# Designing a helical minibinder against HPr

The starting design is a 70-residue minibinder modelled against HPr from Desulfovibrionaceae, the phosphocarrier protein of the phosphotransferase system. Its three helices and a connecting loop sit across a mostly helical face of the target.

Target sequence: MNSQATRHEDSGEPPAVLRHVCVLDEMGLHARPAARLAQEAQKFSADIRLVSGKQEVDAKSILDILTLAVGNGAKVAIKAVGEDAEEAIEHLERLFRNKFQED

Starting binder: MSLMEKYLRLKEIVKKEPEYKRIFENELRRYGIPVGPGPVFDIPTNLSEEEILRRASDKVIRLYRKENGQ

In silico complex, binder last:
């Protein structure tokens, strides 16, 4: 937990880390990239959500990701809360940039 | 039932009985979609991702109905 001289809200709850990404895959966030996203998100202890418009879903669940139904060019927010939230967001943002390909 | 309606039904099933999430994911892995831990099988088929998702969803819904008298 980062509690030292932070600009995050100091309400006593862990701060959320938020990052905007774009769906670059030409077929959108379809089954195979959704599976990879869920698999990679599960590596982190943080609570990780994907936000698109009014929908907010669990990024660790392929079923939840599929119900988001986002296509090519969609802007999605990754919201993470937890000790490894920043690491999680950096990792997941990289996946979106690489169209969910292996490193 | 549309695929989206099936997903919403699955989410309700999994909320009540989380073990069904594993059944759904196992079916996806069987058709070569790598989700969760475990072996991914490459069953030779001409099925689209959409058809795989329909089959996996239908299997879970049918199993749930059978086990719960619905």
């Amino acid at each position: 937990m980062n509690s030292q001289a932070t600009r995050h809200e100091d309400s006593g709850e862990p701060p959320a880390v938020l990052r905007h990404v774009c769906v670059l895959d030409e077929m959108g966030l379809h089954a195979r990239p959704a599976a990879r996203l869920a698999q990679e998100a599960q590596k982190f202890s943080a609570d990780i959500r994907l936000v698109s418009g009014k929908q907010e879903v669990d990024a660790k669940s392929i079923l939840d990701i599929l119900t988001l139904a986002v296509g090519n060019g969609a802007k999605v927010a990754i919201k993470a809360v937890g000790e490894d939230a920043e690491e999680a967001i950096e990792h997941l943002e990289r996946l979106f940039r690489n169209k969910f390909q292996e490193d | 039932m549309s695929l989206m309606e099936k997903y919403l039904r699955l989410k309700e099933i999994v909320k009540k009985e989380p073990e069904y999430k594993r059944i759904f994911e196992n079916e996806l892995r069987r058709y070569g979609i790598p989700v969760g831990p475990g072996p991914v099988f490459d069953i030779p088929t001409n099925l689209s991702e959409e058809e795989i998702l329909r089959r996996a969803s239908d299997k879970v819904i049918r199993l749930y109905r059978k086990e719960n008298g619905q």

Binder helices 1 and 2 cover the target's I62, L63, L66 and T67, with a salt bridge from binder K11 to target D64. The loop and helix 3 meet the target's H30, A31, R32 and A35.

All structures and outcomes here are model predictions, not experimental measurements. Each mutant carries one substitution in the binder and is compared with the template, meaning the best design so far.

## The rim around target R32

G32I, in the loop, scores below the template. The glycine's backbone hydrogen bond to target R32 gives way to side-chain contact. Binder F24 and E25 gain contacts, while binder V35 loses target I62. Branched isoleucine may restrict a backbone shape that glycine adopts easily.

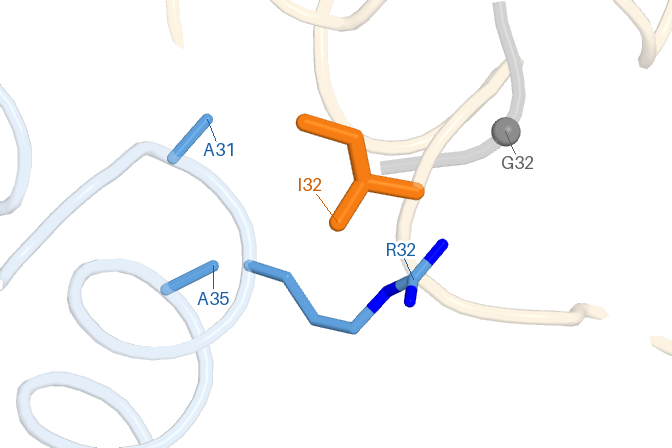
G32I beside target A31, R32 and A35, with the old side chain in gray, the new one in orange and target residues in blue. Each close-up shows one of several predicted models, with close polar atoms joined by dashes; the text counts only contacts that most of the models share.

E49Q, on helix 3, is predicted to weaken binding. Like glutamate, glutamine hydrogen-bonds to target H30 and the backbone of target A31, and it adds a bond to the R32 backbone. Being neutral, it gives up the salt bridge with R32, which probably accounts for the drop.

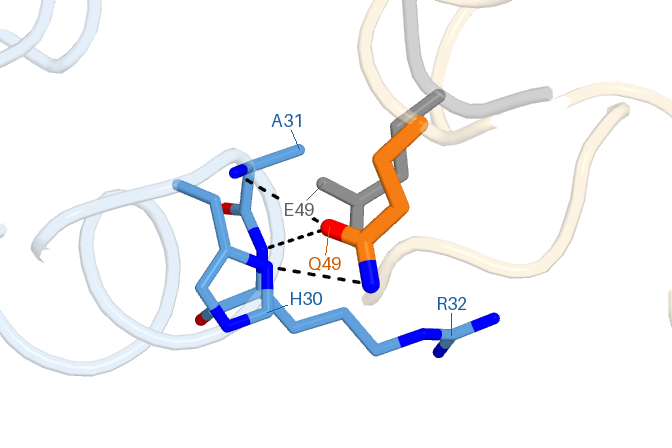
E49Q with target H30, A31 and R32.

Y31R, on helix 2, scores far below the template. The tyrosine only grazes target R32, yet the mutant cannot be placed reliably, so the contacts explain little. Repulsion between arginines is possible, as is the loss of a ring that supports the binder's fold.

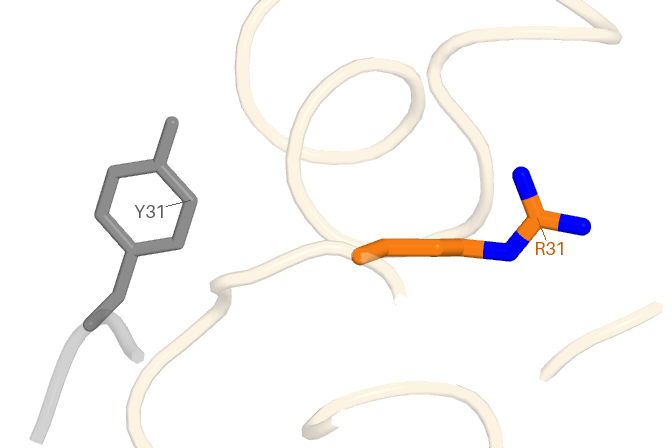
Y31R overlaid on the template's pose, with no target residue close enough to draw.

## Helix 1 and target L63

Y7L is predicted to strengthen binding and becomes the template. Tyrosine touches target L63 and L66, whereas leucine keeps only L63. However, binder L8 now reaches target T67, binder K11 hydrogen-bonds to T67, and binder L53 meets target L66. The smaller hydrophobic side chain seems to let its neighbors settle onto the surface.

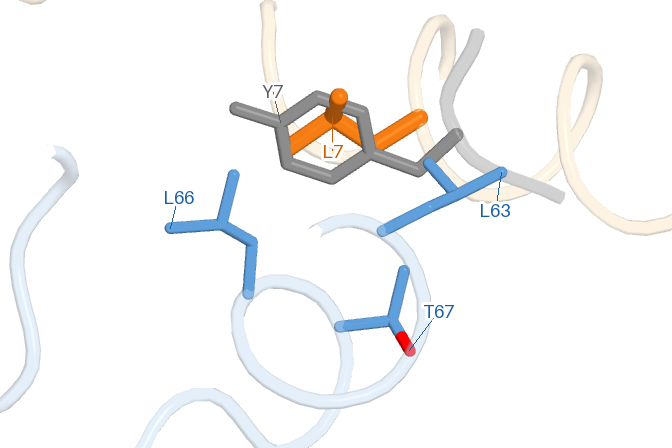
Y7L with target L63, L66 and T67.

V14Q scores about level with the template and is not kept. Valine brushes target L63, and the longer glutamine rests against it. An extra contact at the edge of the patch evidently need not help.

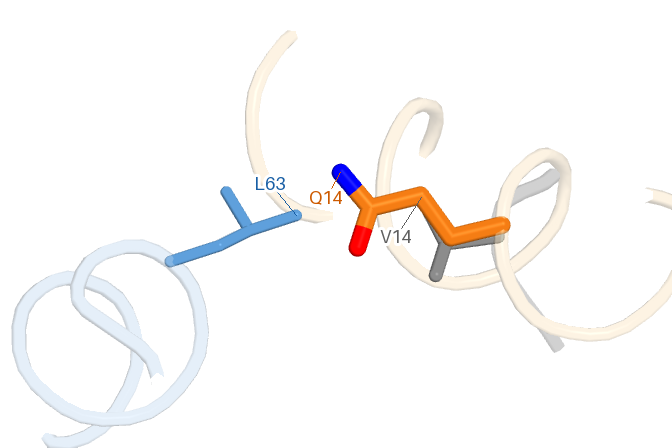
V14Q next to target L63.

With K11E, the score falls far below the template's. Lysine lies along target L63 and T67 and hydrogen-bonds to T67, while the mutant has no dependable placement. The substitution shortens the side chain and puts a negative charge near target D64, lysine's partner in the starting design, so repulsion is a plausible cause.

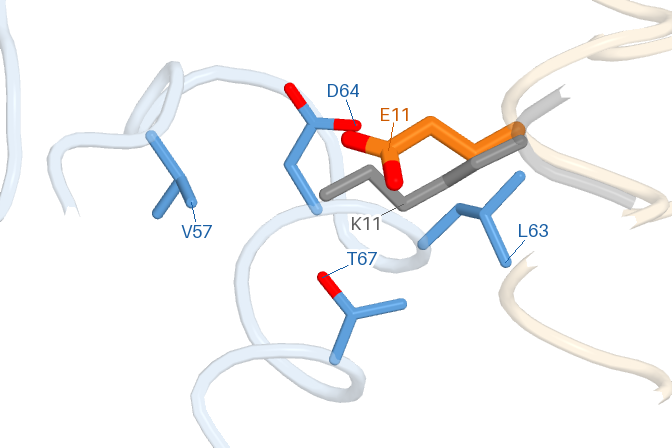
K11E among target V57, L63, D64 and T67.

## Across helix 3, helix 1 and the loop

E49H is predicted to weaken binding sharply. Histidine still touches target H30 and R32, but glutamate's salt bridge and its hydrogen bonds to H30 and the A31/R32 backbone all disappear. A rigid, mostly neutral ring appears to fit this polar site poorly.

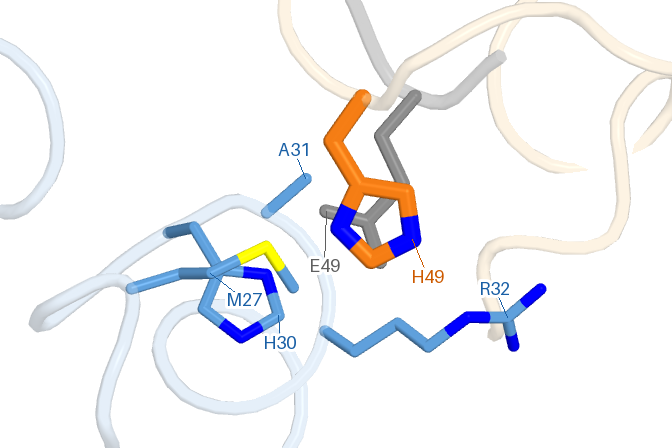
E49H near target M27, H30, A31 and R32.

L7A also scores far below the template. Leucine rests on target L63, but with alanine the model finds no convincing arrangement of the complex. A methyl group is probably too small to cover this hydrophobic spot.

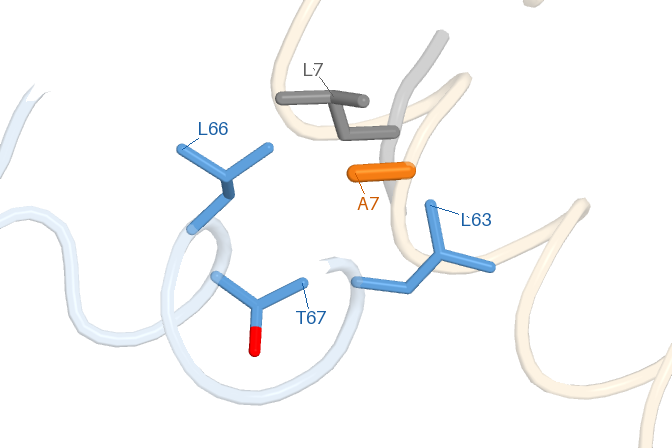
L7A facing target L63, L66 and T67.

For L7E, predicted binding is much weaker. Glutamate only skims target L63, L66 and T67. Binder K11 loses contact with L63 and binder E49 loses its packing against target H30, although binder M4 reaches target A69. Placing a charge against leucines likely costs hydration without offering a partner in return.

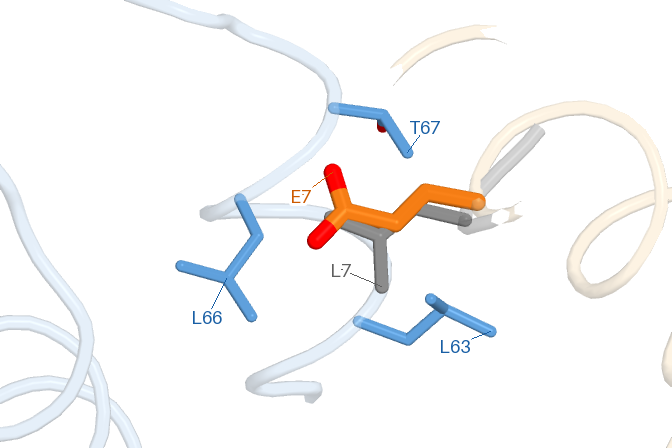
L7E alongside target L63, L66 and T67.

V35T, in the loop, leaves predicted binding essentially unchanged, and the template stays. Threonine keeps valine's contact with target I62 and adds target A35. Elsewhere, binder M4 gains target A69 and binder K11 loses target L63. The similar shapes of valine and threonine may explain the tolerance.

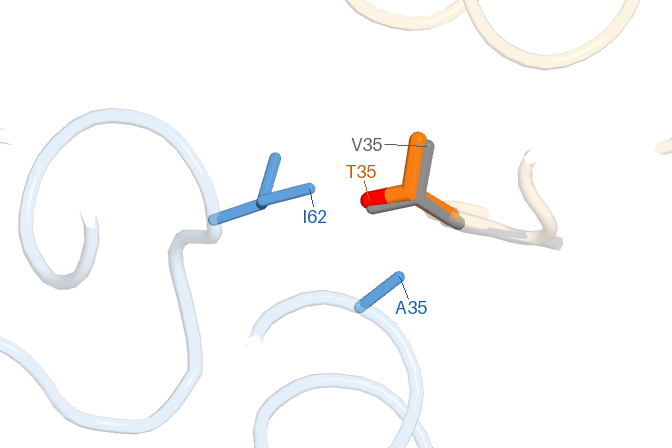
V35T with target A35 and I62.

E49D scores below the template. Aspartate retains the salt bridge to target R32 and the hydrogen bonds to H30 and the R32 backbone, but loses the bond to the A31 backbone and the packing against H30. Binder M4 again gains target A69. Together with E49Q, this suggests that both reach and charge matter.

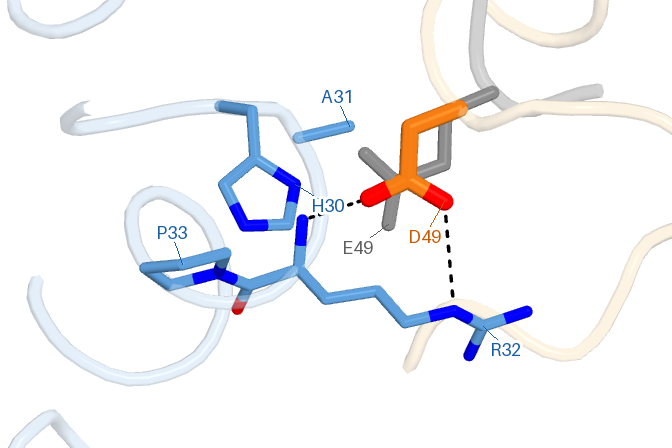
E49D beside target H30, A31, R32 and P33.

L7I is predicted to weaken binding. Isoleucine keeps target L63 and adds L66, but binder K11 loses its hydrogen bond and packing with target T67. Since the two side chains are isomers, shape is the likely issue: branching next to the backbone may change how helix 1 sits.

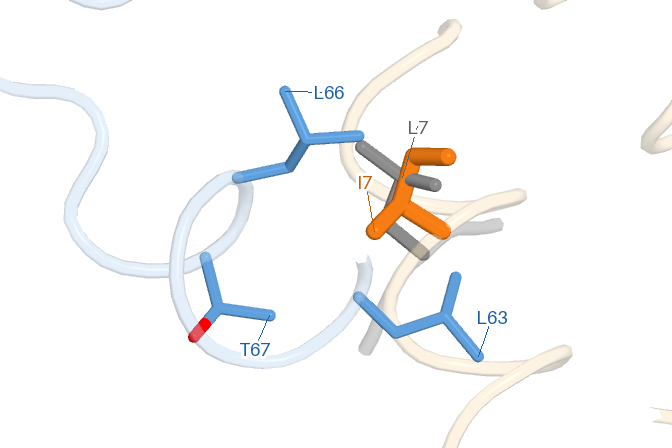
L7I with target L63, L66 and T67.

## Around target I62

L28N, on helix 2, scores far below the template. Leucine lies against target I62, whereas the asparagine mutant has no trustworthy binding position. A short polar amide is probably a poor cover for isoleucine, and it may also destabilize the helix.

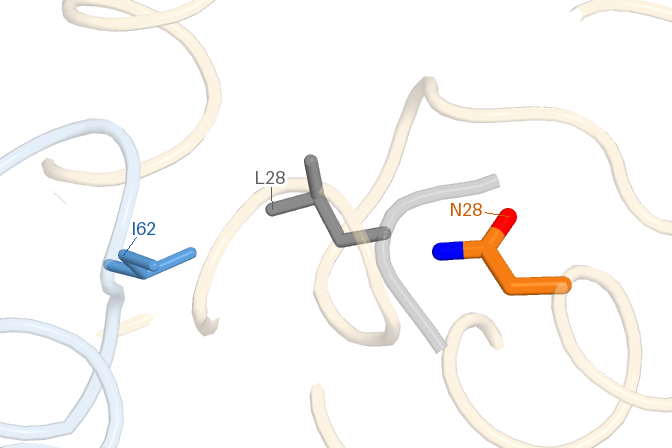
L28N overlaid on the template's pose, next to target I62.

P34L scores above the template and replaces it, joining Y7L. Proline makes only glancing contact with target R32, A35 and Q39, while leucine nestles against A35, Q39 and I62. Binder I33 now meets target A31, and binder V35 trades its I62 contact for a backbone hydrogen bond to target Q39. Greater hydrophobic reach and a freer loop backbone could both contribute.

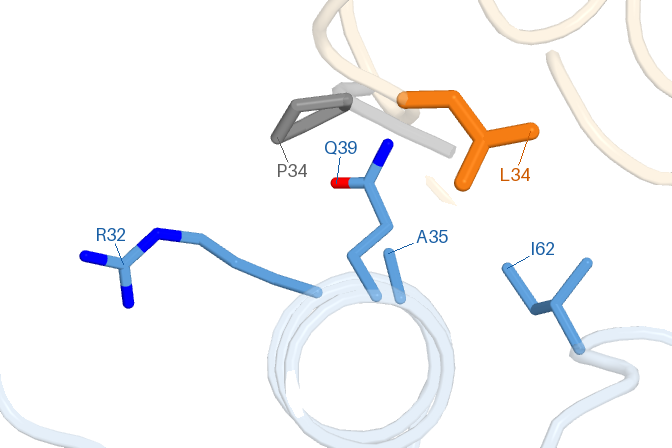
P34L among target R32, A35, Q39 and I62.

## Along helices 2 and 3

R22E makes no appreciable difference to predicted binding and is left out. Neither side chain at this helix 2 position has a consistent target contact, which probably explains why reversing the charge is tolerated.

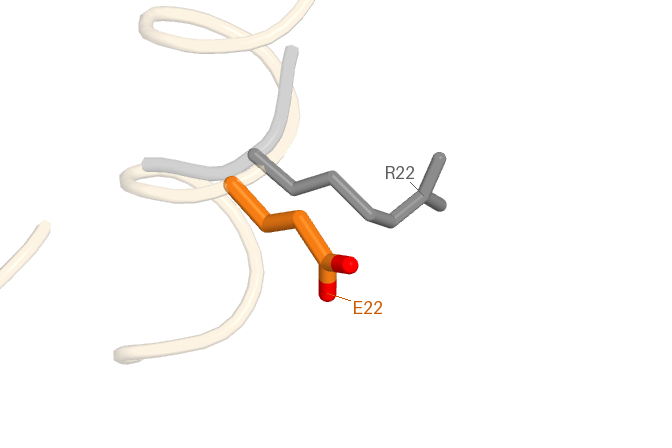
R22E, with no target residue close enough to draw.

S57L, on helix 3, scores on a par with the template and is not carried forward either. Neither serine nor leucine steadily touches the target. Binder L7 picks up target L66, with no clear benefit.

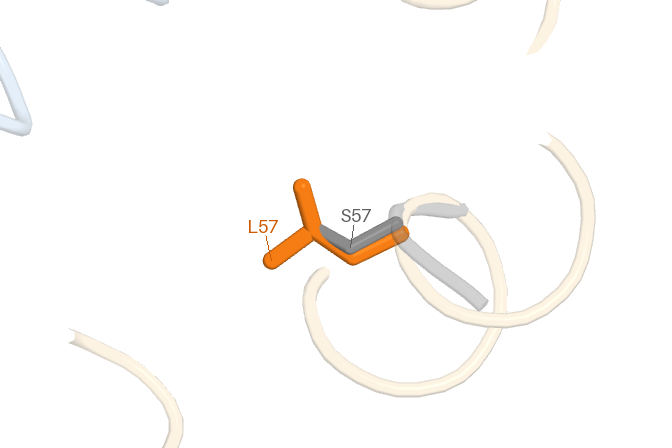
S57L, with no target residue within drawing range.

E49S is predicted to weaken binding. In this template, glutamate shows no salt bridge but still hydrogen-bonds to target H30 and the A31/R32 backbone. Serine just brushes A31 and R32 and is apparently too short to make those bonds, which suggests they matter in their own right.

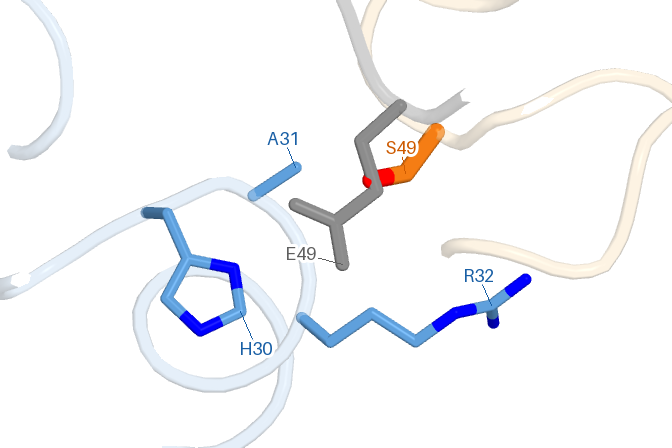
E49S facing target H30, A31 and R32.

F24D, on helix 2, scores far below the template. Phenylalanine presses against target L63, while the aspartate mutant yields no reliable docking arrangement. Replacing a large nonpolar ring with a small charged group likely harms the hydrophobic interface, and perhaps the binder's core as well.

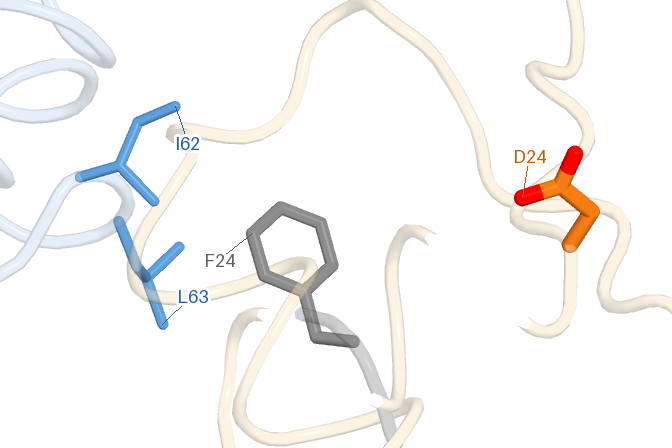
F24D overlaid on the template's pose, near target I62 and L63.

## The interface as a whole

The best design is Y7L/P34L. It scores far above the starting design, and its interface is predicted with confidence.

Final binder: MSLMEKLLRLKEIVKKEPEYKRIFENELRRYGILVGPGPVFDIPTNLSEEEILRRASDKVIRLYRKENGQ

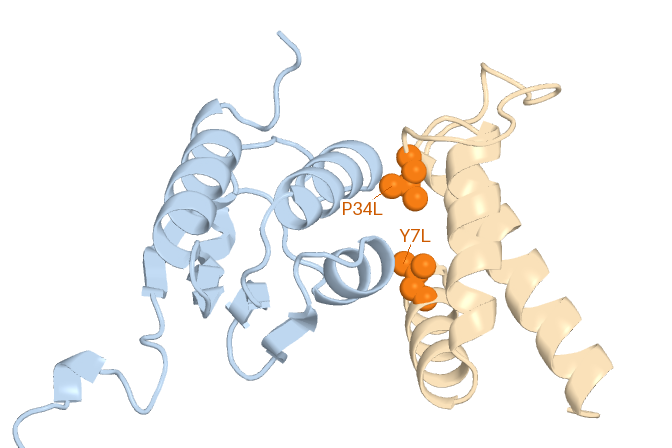
The final complex, with the target in pale blue, the binder in pale orange and the Y7L/P34L side chains as orange spheres.

The predictions favor well-fitted hydrophobic side chains over the target's I62, L63 and L66. At binder position 7, leucine does better than tyrosine, isoleucine, alanine or glutamate. Binder F24 and L28 cover target L63 and I62, and leucine at binder position 34 extends the interface toward target A35 and Q39. Binder M4, L8, L10, I33 and L53 also make contact, though none is tested by substitution.

On the polar side, the predictions favor lysine at binder position 11, next to target T67 and D64, and glutamate at position 49, with the length and charge to engage target H30 and the A31/R32 backbone. They also support keeping binder G32 and Y31, while the substitutions tried at 14, 22, 35 and 57 matter little. The changes they most strongly disfavor are a tiny or charged side chain at 7, a short polar one at 24 or 28, an acid at 11, arginine at 31 and histidine at 49.